The target was a Myb/SANT-like domain-containing protein from Rhododendron.

Target sequence, possibly a single domain of the protein: MASKIWSEAEESQLLSALTSTIQSPMWNAEQGTFNPSYVNYLQGLMAVEFPDAPIEDFHIKTKITSWKQTCKIIMNLIHAPGFDWDPTRHEVVAKDDVWVAYLQDHPQAKMAKGVQFPQFNDWCLCFVRPNP

Starting nanobody, numbered sequentially along the chain: QVQLVESGGGVVQAGGSLRLSCAASGSGIIILKPAWYRQAPGNVRRLVAAIRSPSTSVNYEDSVRGRFTISRDNAENTVSLQMNSLKPEDTAIYYCNVIFVDISEFQIYTSWGQGTQVTVSS

Here is the predicted structure of the unmutated complex.
């Protein structure tokens, strides 16, 4: 299947739906996952908002998975020594030698170097577990 | 771990202004959603204003729209509420609220200030 190119408006709507429902029975706080039938609900909601852009369940699942993976990469980076989070630029910051050393052991984190993540705070709300 | 200290409350005449401030203290935190709530006598605590990060969109209660302005200072970990054209019905205890991530454990917490009284006399 061809990959979907998500518009900013589509991402914003999906993310807004996720953040507004994280306290509902669709969200399993213990497992940090959404109920499978909720993906069908999200697909229906997206079809109403974007009737000319067919968005299937697997597009939604893939997008959520990608957000969760990126969120985890950023969390691991900012937890590591020498890294920090710039909340104004929405960017992971560190000296170049710190990046070089980290990337030797964590090559997938290269995707975050020099990239701004304006959605990161919303990802945290969706995917990071609340403290009981 | 995060302490929220509100300031700026008090007694003011109708039509006046106050600026509430909320200072968040604590190391290794990321503030996700700063907000102000208020609780008038005999009522439940209700949202007054919140900043939805990172889009910087702001939600205001309808009755305060155009009169109140919420803002944040990321460098100082401070959230403020500028309240203009105050009315007697704005009389309430105002609470600072933040949702945040503690970087050391990467868990989401909610923290509330102790509340600051705002009294608007006619």
């Amino acid at each position: 299947m061809a990959s979907k190119i998500w518009s900013e408006a589509e991402e914003s709507q999906l993310l807004s739906a996720l953040t507004s429902t994280i306290q509902s029975p669709m969200w399993n706080a213990e497992q940090g996952t959404f109920n499978p039938s909720y993906v069908n609900y999200l697909q229906g909601l997206m079809a109403v908002e974007f009737p000319d852009a067919p968005i299937e369940d697997f597009h939604i699942k893939t997008k959520i998975t990608s957000w969760k993976q990126t969120c985890k990469i950023i969390m691991n980076l900012i937890h590591a020594p020498g890294f920090d989070w710039d909340p104004t630029r929405h960017e992971v910051v560190a000296k170049d030698d710190v990046w070089v050393a980290y990337l030797q052991d964590h090559p997938q984190a290269k995707m975050a170097k020099g990239v701004q993540f304006p959605q990161f705070n919303d990802w945290c709300l969706c995917f990071v577990r609340p403290n009981p | 771990q995060v302490q929220l200290v509100e300031s700026g409350g008090g007694v003011v005449q109708a039509g006046g202004s106050l600026r509430l401030s909320c200072a968040a203290s604590g190391s290794g935190i990321i503030i996700l959603k700063p907000a102000w709530y208020r609780q008038a006598p005999g009522n439940v605590r209700r949202l007054v204003a919140a900043i939805r990060s990172p889009s910087t969109s702001v939600n205001y209660e309808d009755s305060v729209r155009g009169r109140f302005t919420i803002s944040r200072d990321n460098a100082e970990n401070t959230v403020s509420l500028q309240m203009n054209s105050l009315k007697p019905e704005d009389t309430a205890i105002y609470y600072c609220n933040v949702i945040f991530v503690d970087i050391s454990e990467f868990q989401i917490y909610t923290s509330w200030g102790q509340g600051t009284q705002v009294t608007v006399s006619s």

Every structure and binding outcome described here came from computation rather than measurement.

## Variant 1

The first variant made four swaps in the nanobody: L32H, S53T, I99L and Y109F. L32, in CDR1, had rested on the target's N121, C124 and L125, and S53, in CDR2, on N121. In CDR3, I99 had grazed L125 and Y109 had leaned on N131.

This was a far poorer predicted binder than the starting design, our first baseline, and could not be placed reliably on the target. A polar histidine may have suited the greasy C124 and L125 badly, but any of the swaps could have contributed.

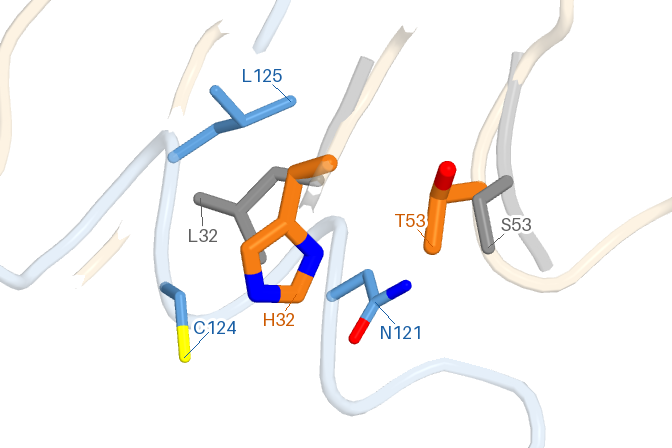
L32H and S53T overlaid on the earlier pose, with old side chains gray, new ones orange, and target residues N121, C124 and L125 blue. Dashes in these pictures mark polar contacts in a single prediction; the text counts only contacts that most of the models share.

## Variant 2

Next came L32S, I103V and S104R. L32 had covered the target's N121, C124 and L125. In CDR3, I103 had packed against target I78 and made a backbone hydrogen bond to H79, which S104 only brushed.

The swaps were predicted to destabilize the complex greatly, and no dependable pose emerged. Two hydrophobic side chains shrank at once, which plausibly cost buried surface.

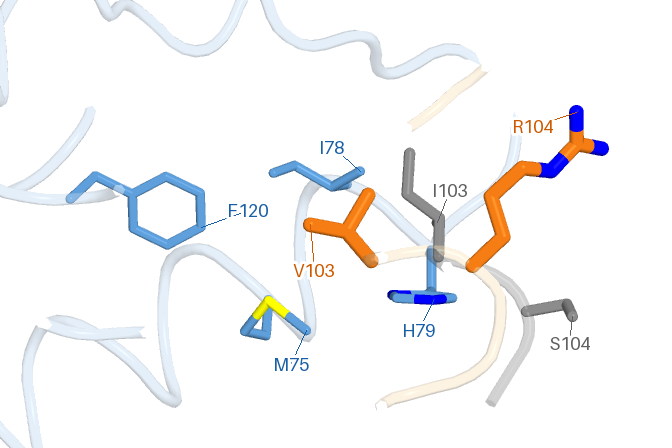
I103V and S104R beside target M75, I78, H79 and F120.

## Variant 3

L32F and I103V were joined by I108M. L32 and I103 had met the target around C124 and I78, respectively. I108, in CDR3, had lain against target L125 and V128, its backbone hydrogen-bonded to those of R129 and N131.

The set was expected to reduce affinity sharply, and the binding geometry became uncertain. All three residues stayed hydrophobic, so shape may have mattered as much as greasiness.

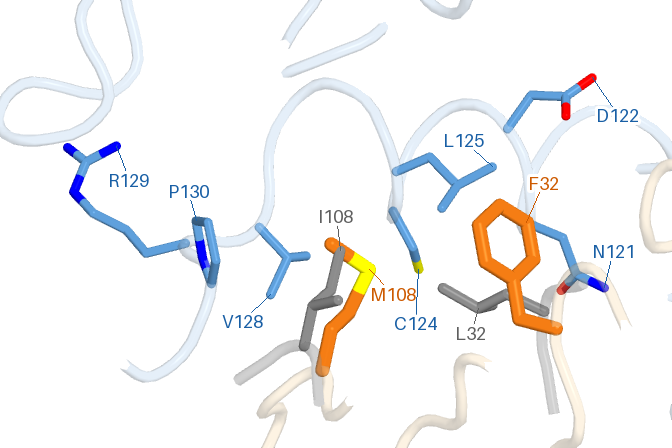
I108M and L32F superimposed on the earlier pose, near target C124, L125 and V128.

## Variant 4

P54L stood alone, replacing a CDR2 proline that had sat against the target's H90.

It was predicted to be deleterious, and left no trustworthy pose. Leucine may have been awkwardly large here, or the loop may have missed proline's rigidity.

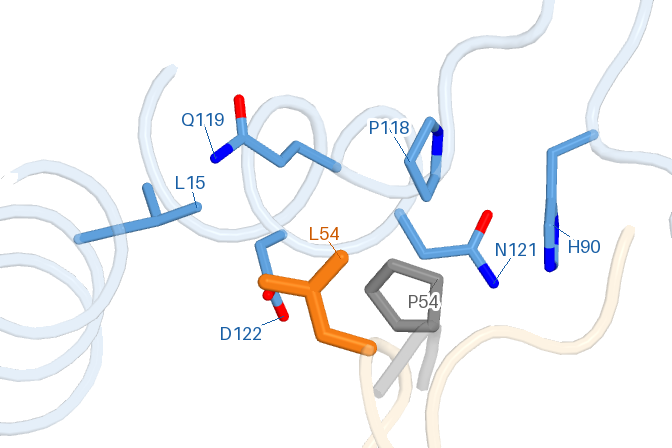
P54L overlaid on the earlier pose, near target H90, P118 and N121.

## Variant 5

I103N put an amide in place of the isoleucine that had engaged the target's I78 and H79.

A much poorer predicted binder resulted, with no settled position on the target. Asparagine is nearly as large but polar, suggesting that the helical I78 needed a hydrophobic partner.

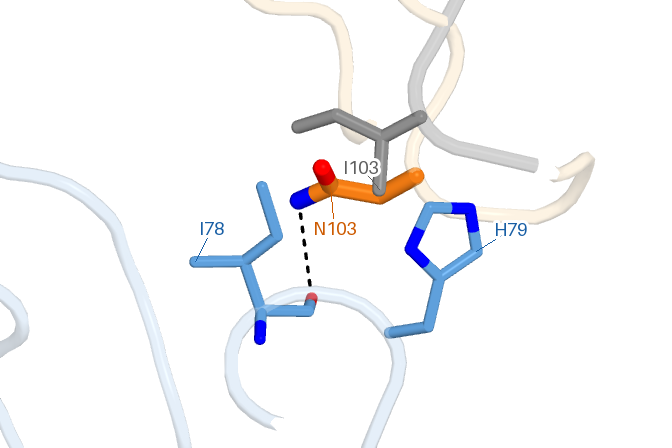
I103N with target I78 and H79.

## Variant 6

This variant combined S53I, P54E and S104N. The original residues had touched the target's N121, H90 and, lightly, H79, in that order.

Together the swaps were predicted to be strongly deleterious. Without a credible pose the cause stayed open, though enlarging two neighboring CDR2 residues could have crowded the interface.

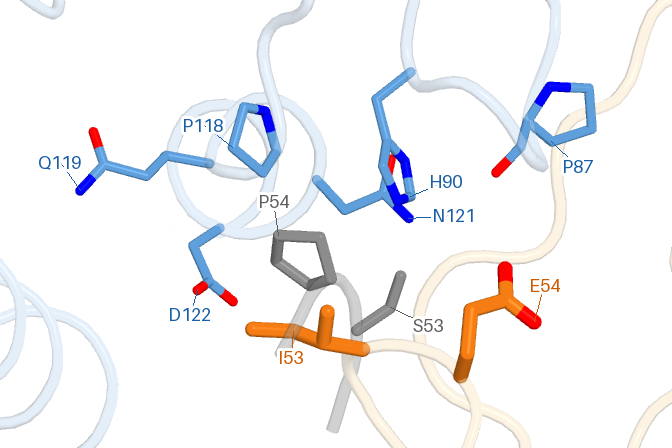
P54E and S53I laid onto the earlier pose, near target H90, N121 and D122.

## Variant 7

P54I revisited the proline next to the target's H90, this time with a beta-branched side chain.

The swap was expected to reduce affinity, and the nanobody's placement was again doubtful. Like leucine, isoleucine both added bulk and removed the ring, so the two explanations could not yet be separated.

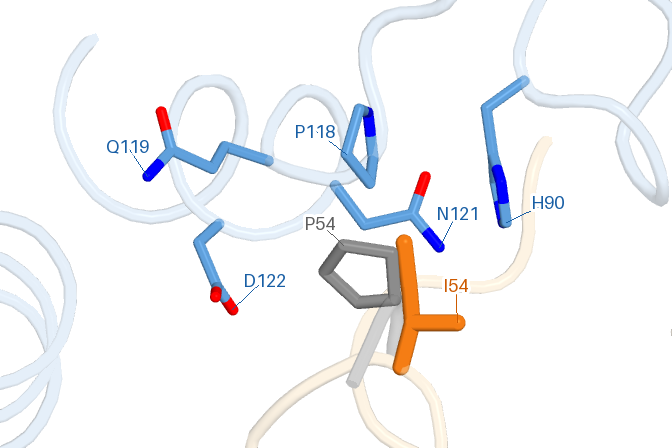
P54I near target H90, P118 and N121.

## Variant 8

I103G removed the side chain that had packed against the target's I78.

The predicted destabilization was large, and no convincing pose remained. Glycine could in principle still make the backbone bond to target H79, so lost hydrophobic packing was the likelier cause, as with asparagine, perhaps compounded by a floppier loop.

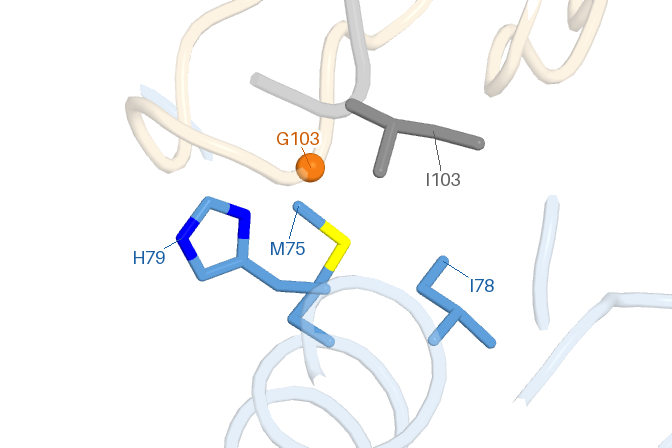
I103G beside target M75, I78 and H79.

## Variant 9

Here the swaps were I31V, L32M, R52Y and I108F. I31, in CDR1, had skimmed the target's N121, and R52, in CDR2, had barely reached S16, T19 and D122. L32 and I108 had shared target L125, with I108 also meeting the V128 loop.

This variant was a far poorer predicted binder and could not be positioned with confidence. Two new aromatic rings may have been hard to accommodate, but neither was tested alone.

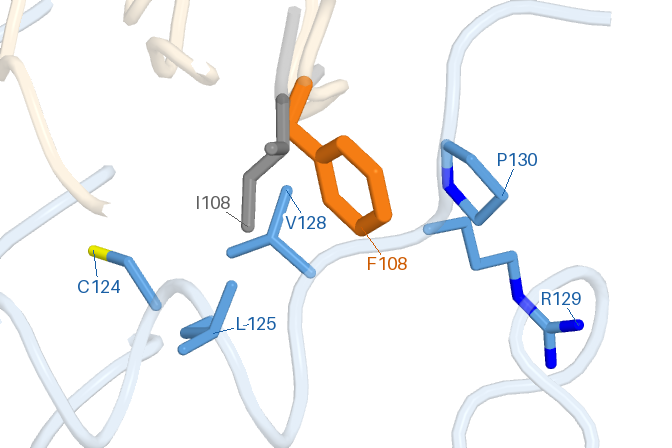
I108F among target C124, L125, V128, R129 and P130.

## Variant 10

I30M changed a single CDR1 residue, which had nestled against the target's W85 and F120.

Affinity was expected to fall steeply, and no reliable pose was found. Methionine is hydrophobic too, so these aromatic rings may have preferred isoleucine's compact, branched shape to a longer, flexible chain.

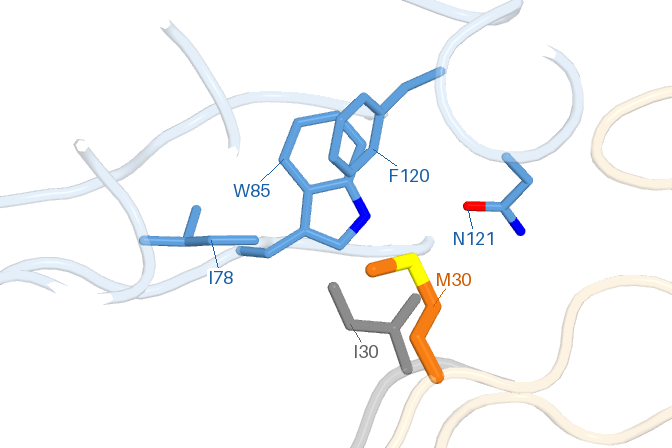
I30M near target I78, W85, F120 and N121.

## Variant 11

I30D came with I99L, I103L and Y109R. I30 had contacted the target's W85 and F120, I99 had grazed L125, I103 had engaged I78 and H79, and Y109 had rested on N131.

The combination was predicted to destabilize the complex severely, leaving its arrangement unresolved. Burying a carboxylate against aromatic rings was one likely cost among several.

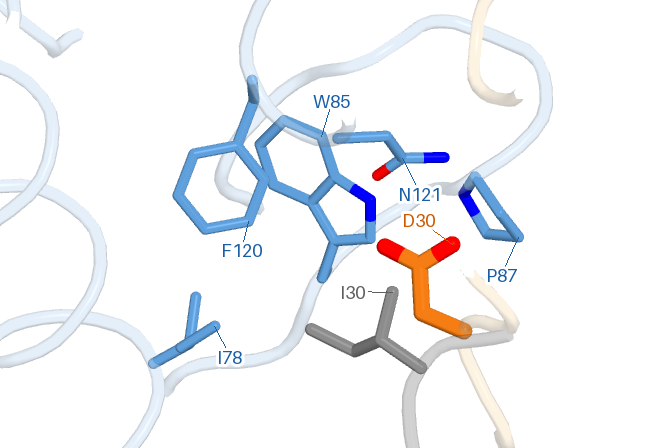
I30D superimposed on the earlier pose, near target W85 and F120.

## Variant 12

I108L moved one methyl branch. The isoleucine had packed against the target's L125 and V128 while pairing its backbone with R129 and N131.

This swap was expected to enhance affinity greatly, and the variant became the baseline. Leucine kept the same partners and backbone bonds, so the contacts alone did not explain the gain. Branching farther from the backbone may have let it fit more comfortably.

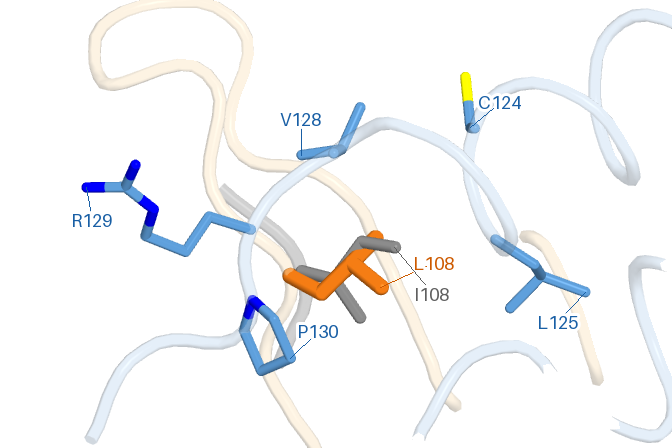
I108L with target C124, L125, V128, R129 and P130.

## Variant 13

L32Q, I103V and L108R were tried on the new baseline. L32 had lain on the target's N121, C124 and L125, I103 on I78 and H79, and L108 on L125 and V128.

They were predicted to be highly deleterious, and gave no dependable pose. Polar and charged groups replaced both leucines facing target L125, which probably suited that nonpolar patch poorly.

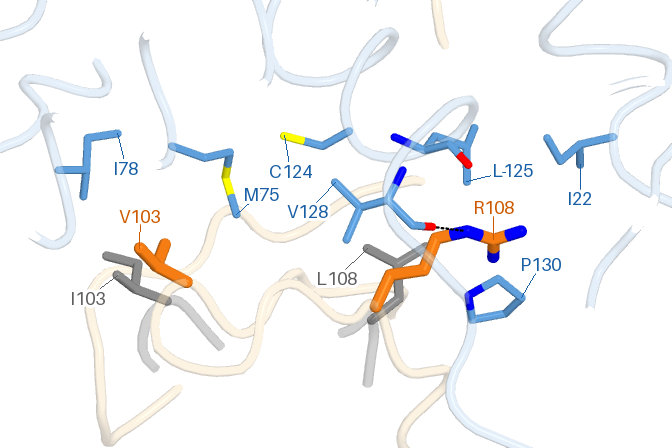
L108R and I103V near target I78, L125 and V128.

## Variant 14

The next swaps were S57I, F106L and Y109D. S57, in CDR2, had made no lasting contact with the target. In CDR3, F106 had packed against target M75 and Y109 against N131.

The variant was a better predicted binder, and all three swaps entered the baseline. L106 touched both M75 and H79 of the target, D109 added a hydrogen bond to N131, and I57 stayed off the interface. Aspartate is a good partner for an asparagine amide, and leucine may have fitted the helix more closely, but the credit could not be divided.

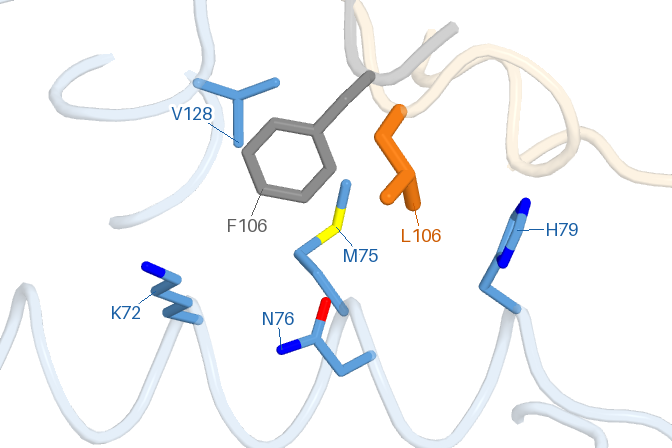
F106L beside target M75, N76 and H79.

## Variant 15

P54G removed the proline ring, which in this baseline lay against the target's H90 and P118.

The swap was predicted to be neutral, and the baseline stood. Glycine only brushed target P118 and N121. Neither the ring's rigidity nor its packing seemed essential here, which pointed to bulk as the earlier trouble with leucine and isoleucine, although the baseline had since changed.

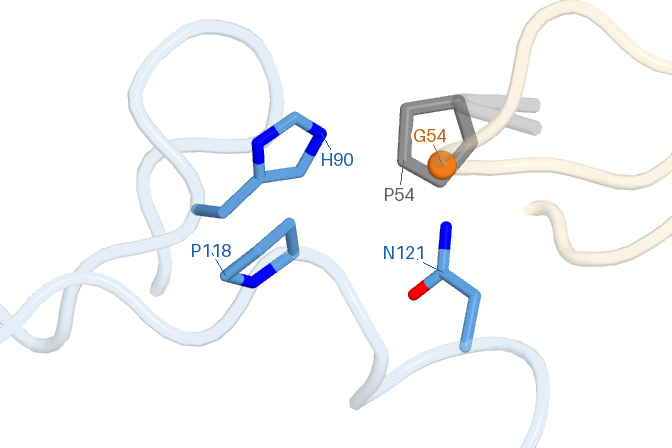
P54G near target H90, P118 and N121.

## Variant 16

Q107T shortened a CDR3 residue that had made glancing contact with the target's V128, R129, N131 and P132.

Expected affinity was essentially unchanged, and the swap was not kept. Threonine settled against target N131, apparently an even trade for the glutamine's light contacts.

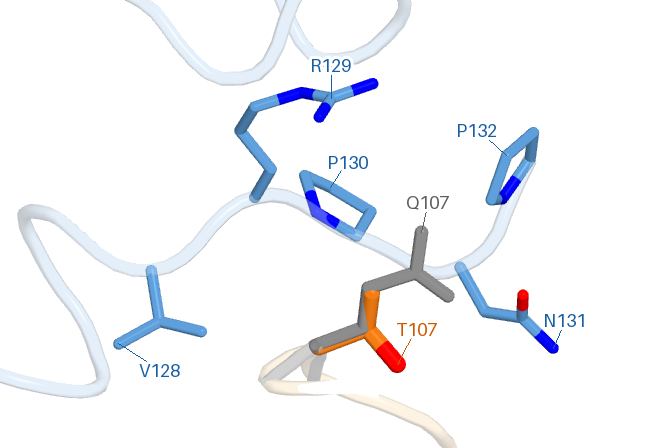
Q107T along the target loop from V128 to P132.

## Variant 17

G28R, P34M, P54G and L106Q were made together. G28 and P34, both in CDR1, had lacked steady contacts. P54 had rested on the target's H90 and P118, and L106 on M75 and H79.

These swaps were predicted to stabilize the complex, and all four passed into the baseline. R28 formed a salt bridge with target D84 and hydrogen bonds to the backbone of I78 and F83. Q106 retained the packing on M75 and H79 and added a hydrogen bond to N76. M34 made no steady contact, G54 grazed target N121, and the nanobody's I99 lost its packing on L125.

Since P54G alone had been neutral, the new polar bonds were the likeliest source of the gain. Long side chains such as arginine and glutamine can reach polar partners at the edge of a hydrophobic patch.

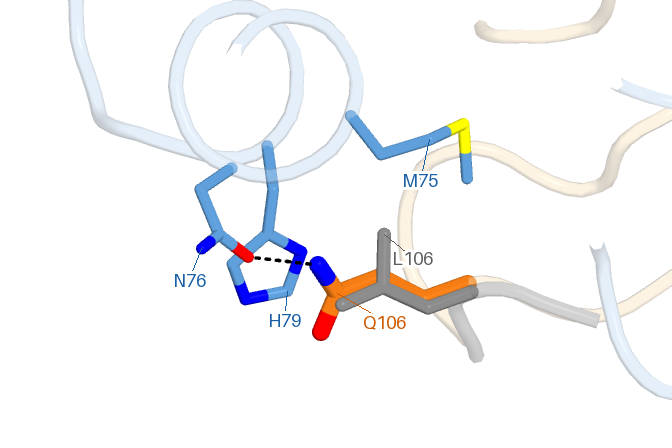
L106Q with target M75, N76 and H79.

## Variant 18

This variant carried I30H, R52N, G54L and L108Y. I30 had packed against the target's W85, and G54 had skimmed N121. R52 now had a hydrogen bond to target T19 and a salt bridge with D122, while L108 lay on V128 and paired with the backbone of R129 and N131.

The set was expected to reduce affinity substantially, so the baseline was retained. Yet contacts were gained: H30 added target F120 and a hydrogen bond to N121, L54 reached H90 and P118, and Y108 spread onto R129 and P130. Elsewhere, the nanobody's I31 and S53 engaged target N121.

However, N52 scarcely touched target D122, and R28, though newly bonded to the H79 backbone, lost its links to D84 and F83. I103 also lost its backbone bond to H79. The added packing apparently could not repay the loss of both salt bridges.

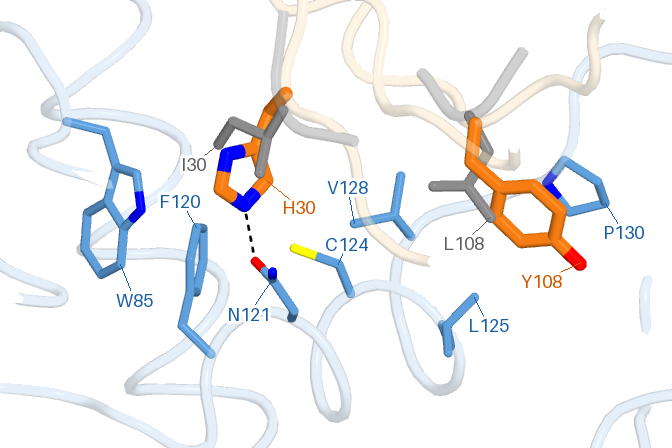
L108Y and I30H near target W85, F120, N121 and V128.

## What the predictions favored

The best design was variant 17, a far better predicted binder than the start, with a confidently modelled interface. It differed from the start by G28R, P34M, P54G, S57I, F106Q, I108L and Y109D.

Final sequence: QVQLVESGGGVVQAGGSLRLSCAASGSRIIILKMAWYRQAPGNVRRLVAAIRSGSTIVNYEDSVRGRFTISRDNAENTVSLQMNSLKPEDTAIYYCNVIFVDISEQQLDTSWGQGTQVTVSS

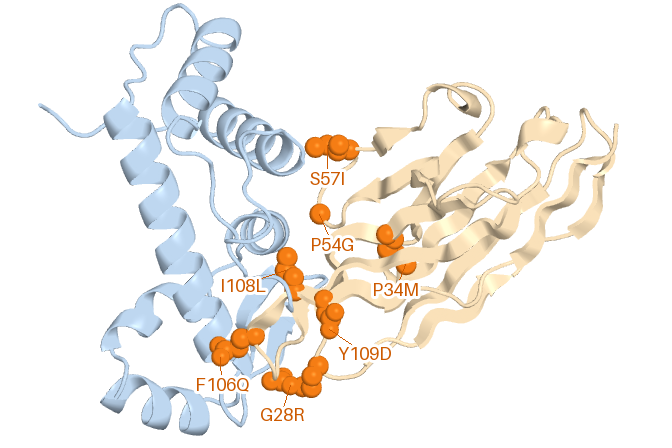
The whole final complex, with the target pale blue, the nanobody pale orange, and side chains that differ from the start as orange spheres.

The predictions favored an aliphatic core: the nanobody's I30 on target W85, L32 and V101 around C124, I103 on I78, and L108 on V128. Single swaps supported isoleucine at 30 and 103 and leucine at 108, whereas L32 was only ever changed in company. Backbone bonds tied CDR3 to the target's H79, R129 and N131.

Around that core, they favored well-matched polar groups, though none was tested alone: arginines at 28 and 52 for target D84 and D122, glutamine at 106 for N76, and aspartate at 109 for N131. Position 107 accepted glutamine or threonine, and position 54 proline or glycine.

They argued against bulky residues at 54, methionine at 30, and a polar or missing side chain at 103. More tentatively, they argued against polar or charged residues in the core, and against trading salt bridges for extra packing.